# A nanobody against an SRPBCC family protein

The starting design is a 115-residue nanobody modelled against an SRPBCC family protein from a Gammaproteobacteria bacterium. Its CDRs gather around a target loop, while its framework and part of CDR2 lie against a helix.

Target: MKKTLFSSSSFVKYFTILPTVVVLSFYTPFAQKIERAFIEEELTRVETNPDQSIEISINAPLQFVFDFLSTRLNEYIADARSLEFNHTSSESSGELGKGSVRKLTMEDNDFLIQRFLQFDPPFSYAYLTDMEESTLQAPLNYSLARYEFSEPDEGKTLVRVSVVYEPSSRLLAFFVRRVFNSALRKDFQRAREIIESNYQQTTQ

Starting nanobody: EVQLVESGGGLVQAGESLRLSCAASGSSISRAFVGWYRQPPGKQREGVAAITSLGKTFYAESVKGRFAISKANAKNTVYLQMNSLRPEDTAVYYCKVWLNRKDYWGQGTQVTVSS

The two are predicted to dock like this:
Amino acid sequence: MKKTLFSSSSFVKYFTILPTVVVLSFYTPFAQKIERAFIEEELTRVETNPDQSIEISINAPLQFVFDFLSTRLNEYIADARSLEFNHTSSESSGELGKGSVRKLTMEDNDFLIQRFLQFDPPFSYAYLTDMEESTLQAPLNYSLARYEFSEPDEGKTLVRVSVVYEPSSRLLAFFVRRVFNSALRKDFQRAREIIESNYQQTTQ
Amino acid sequence: EVQLVESGGGLVQAGESLRLSCAASGSSISRAFVGWYRQPPGKQREGVAAITSLGKTFYAESVKGRFAISKANAKNTVYLQMNSLRPEDTAVYYCKVWLNRKDYWGQGTQVTVSS
Repeated sequence: MKKTLFSSSSFVKYFTILPTVVVLSFYTPFAQKIERAFIEEELTRVETNPDQSIEISINAPLQFVFDFLSTRLNEYIADARSLEFNHTSSESSGELGKGSVRKLTMEDNDFLIQRFLQFDPPFSYAYLTDMEESTLQAPLNYSLARYEFSEPDEGKTLVRVSVVYEPSSRLLAFFVRRVFNSALRKDFQRAREIIESNYQQTTQ
Repeated sequence: EVQLVESGGGLVQAGESLRLSCAASGSSISRAFVGWYRQPPGKQREGVAAITSLGKTFYAESVKGRFAISKANAKNTVYLQMNSLRPEDTAVYYCKVWLNRKDYWGQGTQVTVSS
């Protein structure tokens, strides 16, 4: 009977609820102090020595591109269904900003929880994806993405997307890198096409 | 707990095909991240192919176009179809499942390709 308690429905229910509890608890108590210092190191690394990056030129104005990429993630990430925001911890008074949390729900109902760490419109933002808060089965502990925007020519926006991440083990790193390479190339190429099409519609 | 049993290895001639199976028990692997790895004689283990929880496939450059990973969720099994085998594909092949933040490894199956 005591072995049943460890494998009991209570443990399964707790494990099944874990994504929801972790979402409602913006920072897990276990991780807040140690992970903040580590997160600051990763914010520096994503700017100075990222694990991967891509640059994309988009034929649309800076603010238009910034707004689309920061608020409409589900429209360009493959197999995404919906996107929800929680701004209760936002430093921008209930609007998207540093401290905002977003939930990307995939077509199979798994989800990713992303926490905004930097938000400086229209020039940059960064967010952390903590896989302990997420249900999507990926062999990562976390990833951190930074988007940088500039307008080198009028009506053309250059976007640099950089990521740092931690694979769950060294043997998984090969495939994790390929997954990120595919996502950076394919999803942001799709994003460019959508943004440019949408912008053309607004100029008429 | 997930337990993995690989099968389908053996001795074949160059140019022939093999299909490896990785049968899982204990939990469904329909949402798992699954990889095939191999360890050639005297070398370190290397990644061969992977299929993500959303069904996307990835391959090492040395096997792209020749190998195909697939998942049969109804059978709780992952396959590695290996075509146009070469002597350098000789290795012990391992199935790895990543599910609920844990790694599960099979025992490995030997593939030997003679020239």

Numbering is sequential along each chain and follows no antibody scheme. Binder Phe33 and Trp98 meet the target loop at Pro139, while binder Tyr37, Ala50, Ala60 and Trp105 cover Leu171, Phe174 and Phe175 of the target helix. All structures and outcomes here are computed predictions, and real binding may differ.

## CDR3 and CDR1

The first mutant is D103E, at a CDR3 aspartate that grazes target Ser169 and Leu172. Predicted binding is higher. Glutamate makes the same faint contacts, so they don't explain the gain. D103E is kept in the baseline, the best design so far, on which each mutant is built.

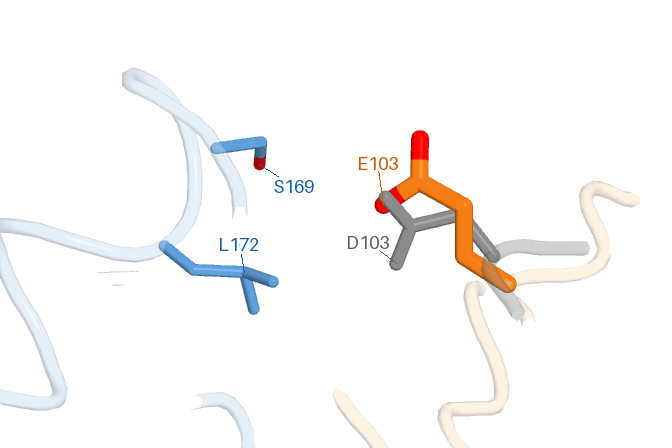
D103E beside target Ser169 and Leu172, with the old side chain gray, the new one orange and target residues blue. Only one of the repeated predictions is pictured each time, with dashes for its possible hydrogen bonds; the discussion ignores those that don't recur across predictions.

R31Y/R101I replaces two arginines: Arg31 in CDR1 forms a salt bridge with target Asp110, and Arg101 in CDR3 rests on target Glu132 and hydrogen-bonds to the Leu140 backbone. The modelled interaction is undermined. No reliable pose emerges, perhaps because those polar links are gone.

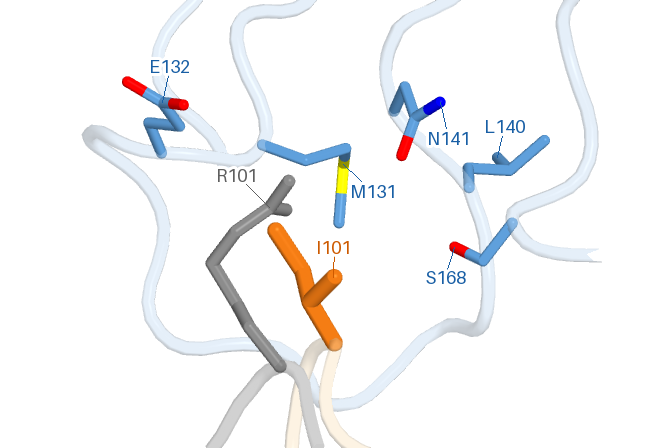
R101I laid onto the baseline pose, near target Glu132 and Leu140.

## CDR2 and its neighbors

L54G/Y59D changes Leu54, nestled against target Met106, Asp108 and Leu136, and Tyr59, which brushes target Phe174 and Arg178. Association is predicted to be strongly disfavored relative to the baseline. The binder's placement becomes uncertain, and either lost packing or the new charge could be responsible.

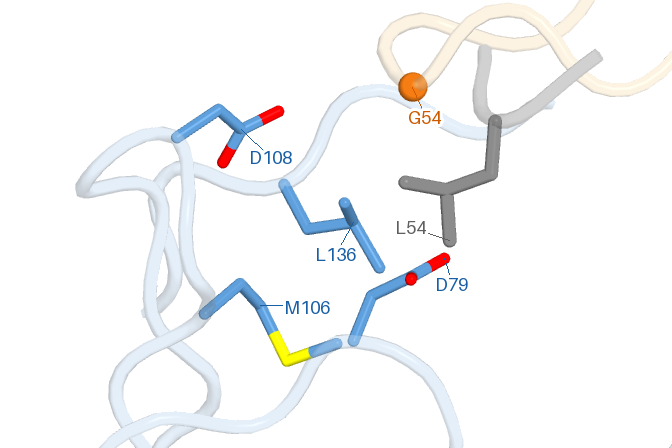
L54G with target Met106, Asp108 and Leu136.

T52S removes a methyl group from a threonine that only just reaches target Val179. Computed binding deteriorates sharply, leaving no dependable pose. So faint a contact hardly explains this, though threonine's branching may help shape CDR2.

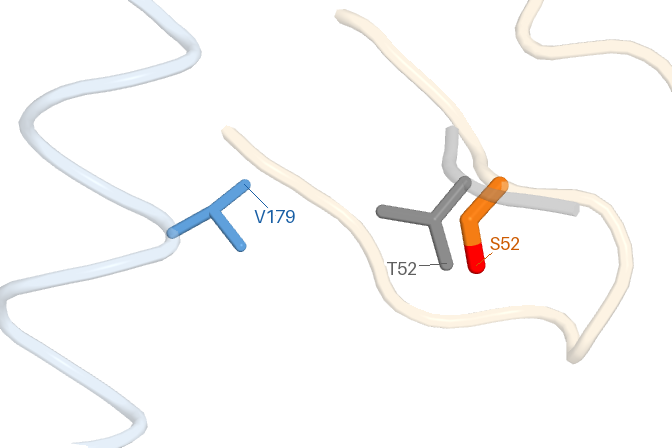
T52S laid onto the baseline pose, beside target Val179.

K56D reverses the charge of Lys56, which pairs with target Asp79 in the starting design but only skims it and Ala78 in the baseline. Predicted binding is far lower. The pose is unresolved, but repulsion from target Asp79 is a reasonable guess.

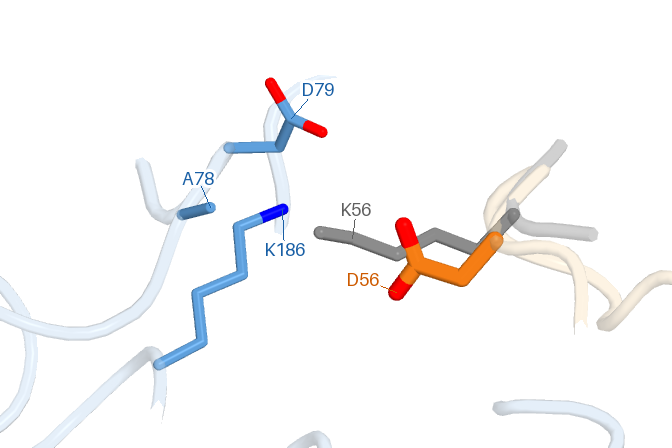
K56D with target Ala78, Asp79 and Lys186.

A50W puts tryptophan where alanine sits against target Phe175. The edit is expected to weaken the interaction. No clear arrangement is found, probably because the indole has too little room.

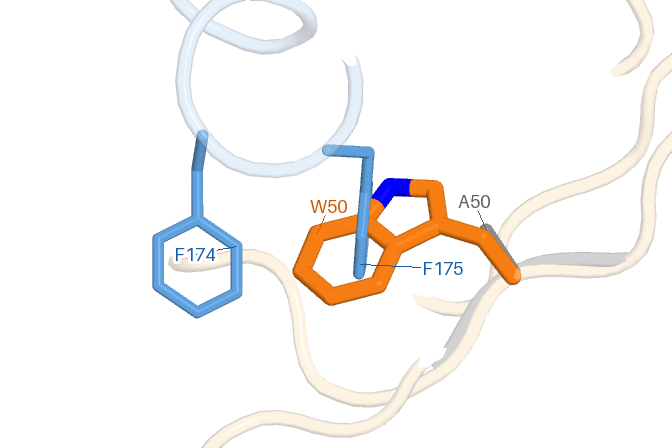
A50W laid onto the baseline pose, beside target Phe174 and Phe175.

F33Y/S53H alters Phe33, which leans on target Pro139, and Ser53, at the fringe of target Asp108, Leu136 and Gln137. Modelled association is heavily disfavored. The binder has no settled position; both side chains grow, so either could crowd the interface.

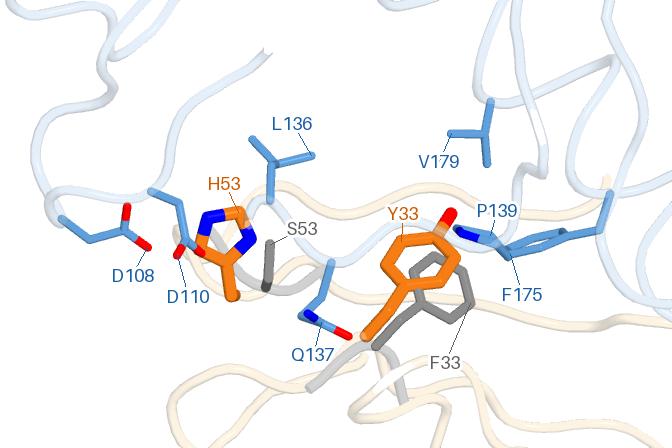
F33Y/S53H with target Asp108, Leu136, Gln137 and Pro139.

## CDR2 and CDR3 across the target loop and helix

K56L/W98V changes Lys56, lightly touching target Ala78 and Asp79, and Trp98, which covers target Ala138, Pro139 and Ser168 and hydrogen-bonds to the Ala138 backbone. Predicted binding falls steeply. With no trustworthy pose, the lost charge and the lost ring are both suspects.

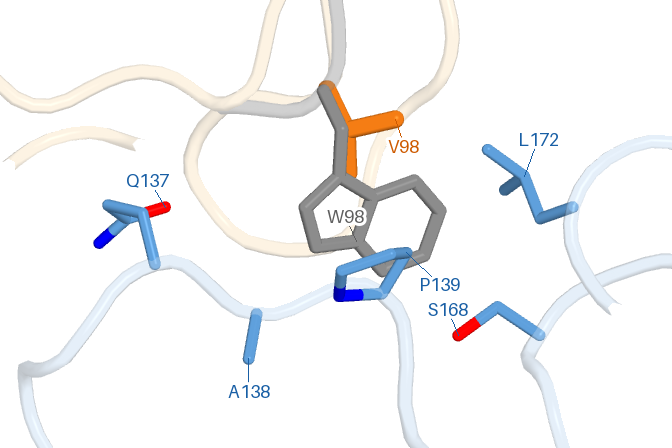
W98V laid onto the baseline pose, near target Ala138, Pro139 and Ser168.

L54V shortens the leucine lying against target Met106, Asp108 and Leu136. Computed binding is much lower, and the pose is uncertain. Valine is still hydrophobic, which suggests that this patch also needs leucine's reach or shape.

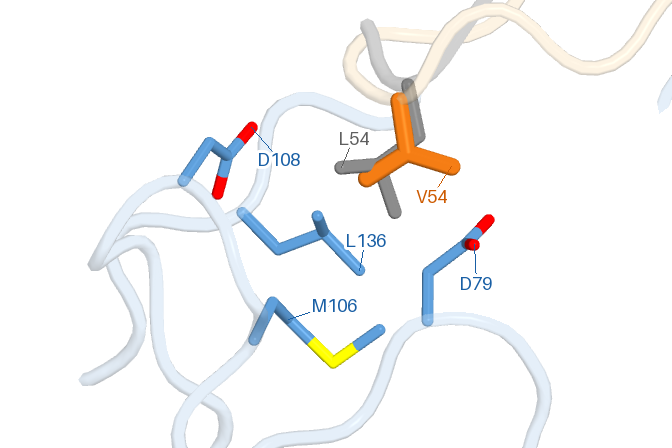
L54V with target Met106, Asp108 and Leu136.

F58M/Y59I replaces Phe58, packed against target Arg178, Val179 and Ser182, and Tyr59, marginally touching target Phe174 and Arg178. The modelled interaction is severely undermined. There is no firm pose, and either ring could be the one that is missed.

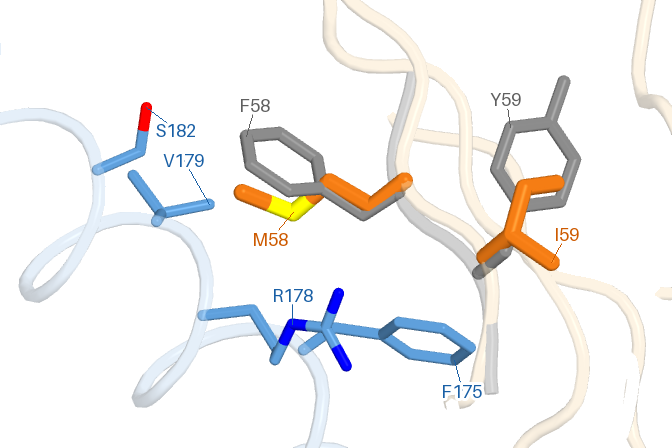
F58M/Y59I with target Phe175, Arg178, Val179 and Ser182.

W98F/N100L shrinks the ring over target Ala138 and Pro139 and replaces Asn100, whose backbone hydrogen-bonds to target Gln137. Predicted association is disfavored, with no convincing placement. Phenylalanine cannot donate the indole's hydrogen bond, and leucine might reshape CDR3, but these effects aren't separated.

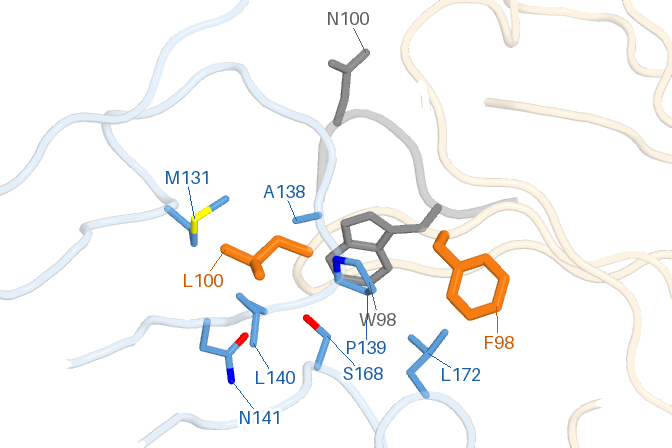
W98F/N100L laid onto the baseline pose, near target Ala138, Pro139 and Ser168.

K56L/W98F combines that smaller ring with removal of the lysine near target Asp79. Expected binding deteriorates greatly, and the pose is undefined. Both mutants containing K56L fare badly, which casts suspicion on it without isolating it.

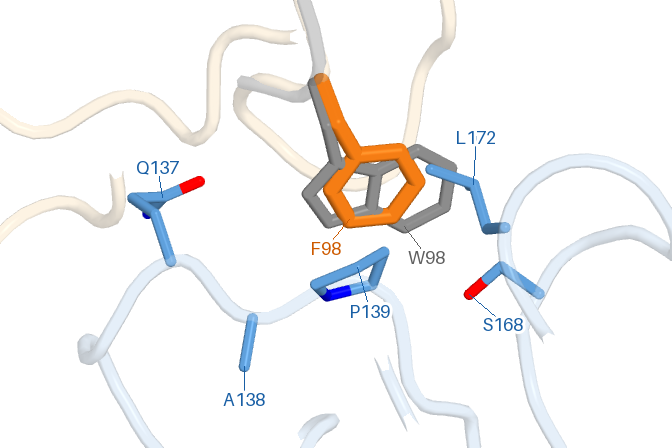
W98F laid onto the baseline pose, near target Ala138, Pro139 and Leu172.

R101K swaps the arginine contacting target Glu132 and the Leu140 backbone for lysine. Predicted binding is about steady, and the edit is not kept. Lysine still lies on target Glu132 and now hydrogen-bonds to the Met131 and Ser134 backbones, apparently an even trade.

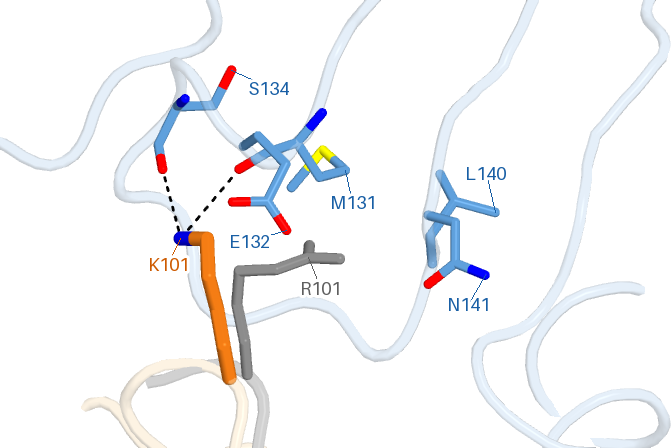
R101K with target Met131, Glu132, Ser134 and Leu140.

R31E/R101K repeats that swap and reverses the charge of Arg31, the partner of target Asp110. The computed interaction is badly weakened, with no credible pose. Since R101K alone is neutral, R31E is the likely cause, presumably by setting one carboxylate against another.

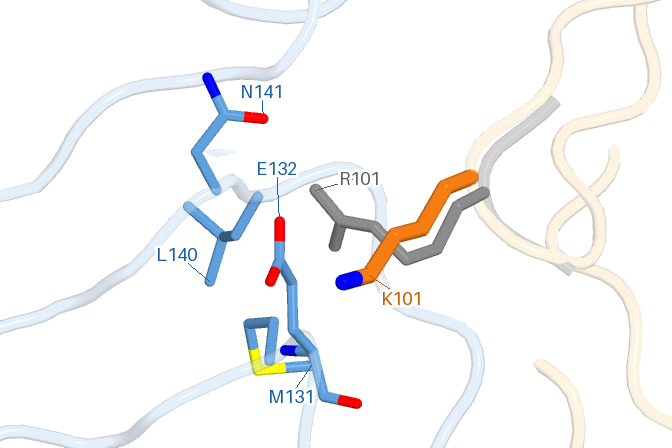
R101K laid onto the baseline pose, near target Glu132 and Leu140.

F58I/R101P replaces the ring on target Arg178, Val179 and Ser182, and the arginine reaching target Glu132 and Leu140. Modelled association is strongly disfavored. The binder cannot be placed reliably; proline may distort CDR3, although this pair cannot assign blame.

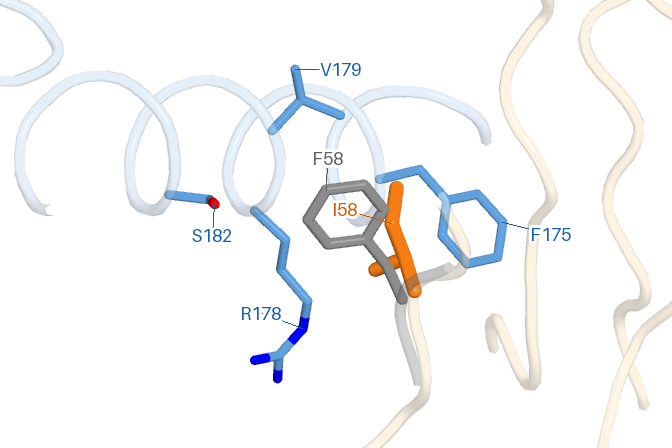
F58I with target Phe175, Arg178, Val179 and Ser182.

K56R puts arginine where lysine skims target Ala78 and Asp79. Predicted binding improves, and K56R joins D103E in the baseline. Arginine's own contacts remain faint, but binder Leu54 now also packs against target Asp79. A longer, still positive side chain may help seat CDR2 beside this acid.

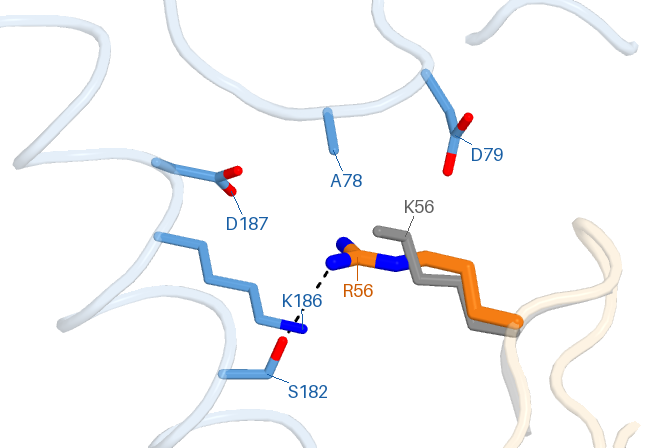
K56R with target Ala78, Asp79 and Asp187.

F58I/W98F changes Phe58, on target Arg178, Val179 and Ser182, and Trp98, on target Ala138, Pro139, Ser168 and now Leu172. Predicted binding is far higher, and both edits are carried forward. Ile58 trades target Ser182 for Phe175. Phe98 loses the hydrogen bond to the target's Ala138 backbone but adds packing on Gln137, while binder Arg101 takes up a bond to that backbone. The smaller side chains may allow a closer fit, though neither earns the credit alone. Each appears earlier in a losing pair, so a poor combination need not condemn its parts.

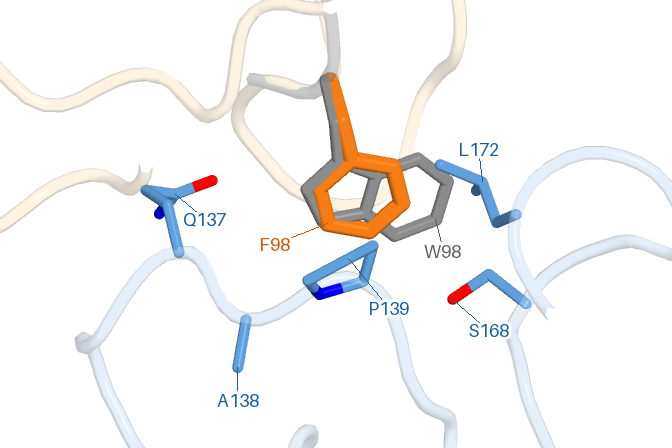
W98F with target Gln137, Ala138, Pro139, Ser168 and Leu172.

L54G, now alone, removes the side chain touching target Asp79, Met106, Asp108 and Leu136. The modelled interaction is weakened. Glycine merely grazes target Asp79, and binder Arg56 loses the salt bridge it makes to that residue in the current baseline. Binder Arg31 gains packing on target Asp110, apparently too little to compensate.

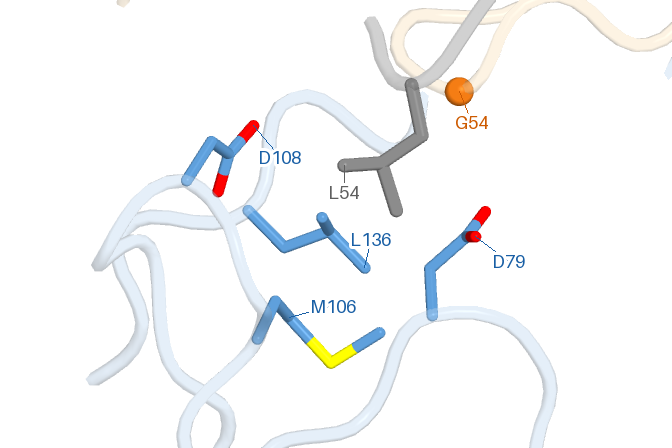
L54G with target Asp79, Met106, Asp108 and Leu136.

## The whole interface

The best design carries D103E/K56R/F58I/W98F. It has a confidently modelled interface and is predicted to bind far better than the start.

Its sequence: EVQLVESGGGLVQAGESLRLSCAASGSSISRAFVGWYRQPPGKQREGVAAITSLGRTIYAESVKGRFAISKANAKNTVYLQMNSLRPEDTAVYYCKVFLNRKEYWGQGTQVTVSS

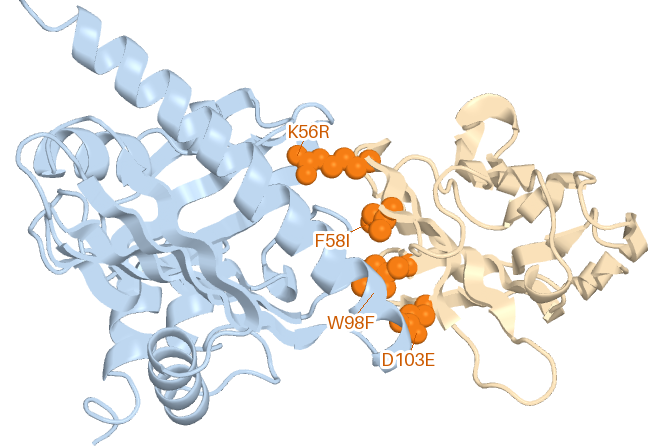
The final complex, with the target pale blue, the binder pale orange and side chains that differ from the start as orange spheres.

The predictions favor a hydrophobic center, with binder Phe33 and Phe98 on target Pro139 and Leu172, and binder Tyr37, Ala50, Ile58, Ala60 and Trp105 along the target helix. More bulk is not necessarily better: alanine beats tryptophan at 50, and Ile58 and Phe98 together beat their larger predecessors. Binder position 54, however, favors leucine over valine or glycine against target Met106 and Leu136.

Around that center, they favor binder arginines at 31 and 56, facing target Asp110 and Asp79, and binder Lys96 and Glu103 bonding to target Ser169. Binder position 101 suits a long, positive hydrogen-bond donor. They argue against acids at 31 or 56 and serine at 52 and, less certainly because these come only in pairs, against F33Y/S53H, K56L and replacing binder Tyr59 or Asn100.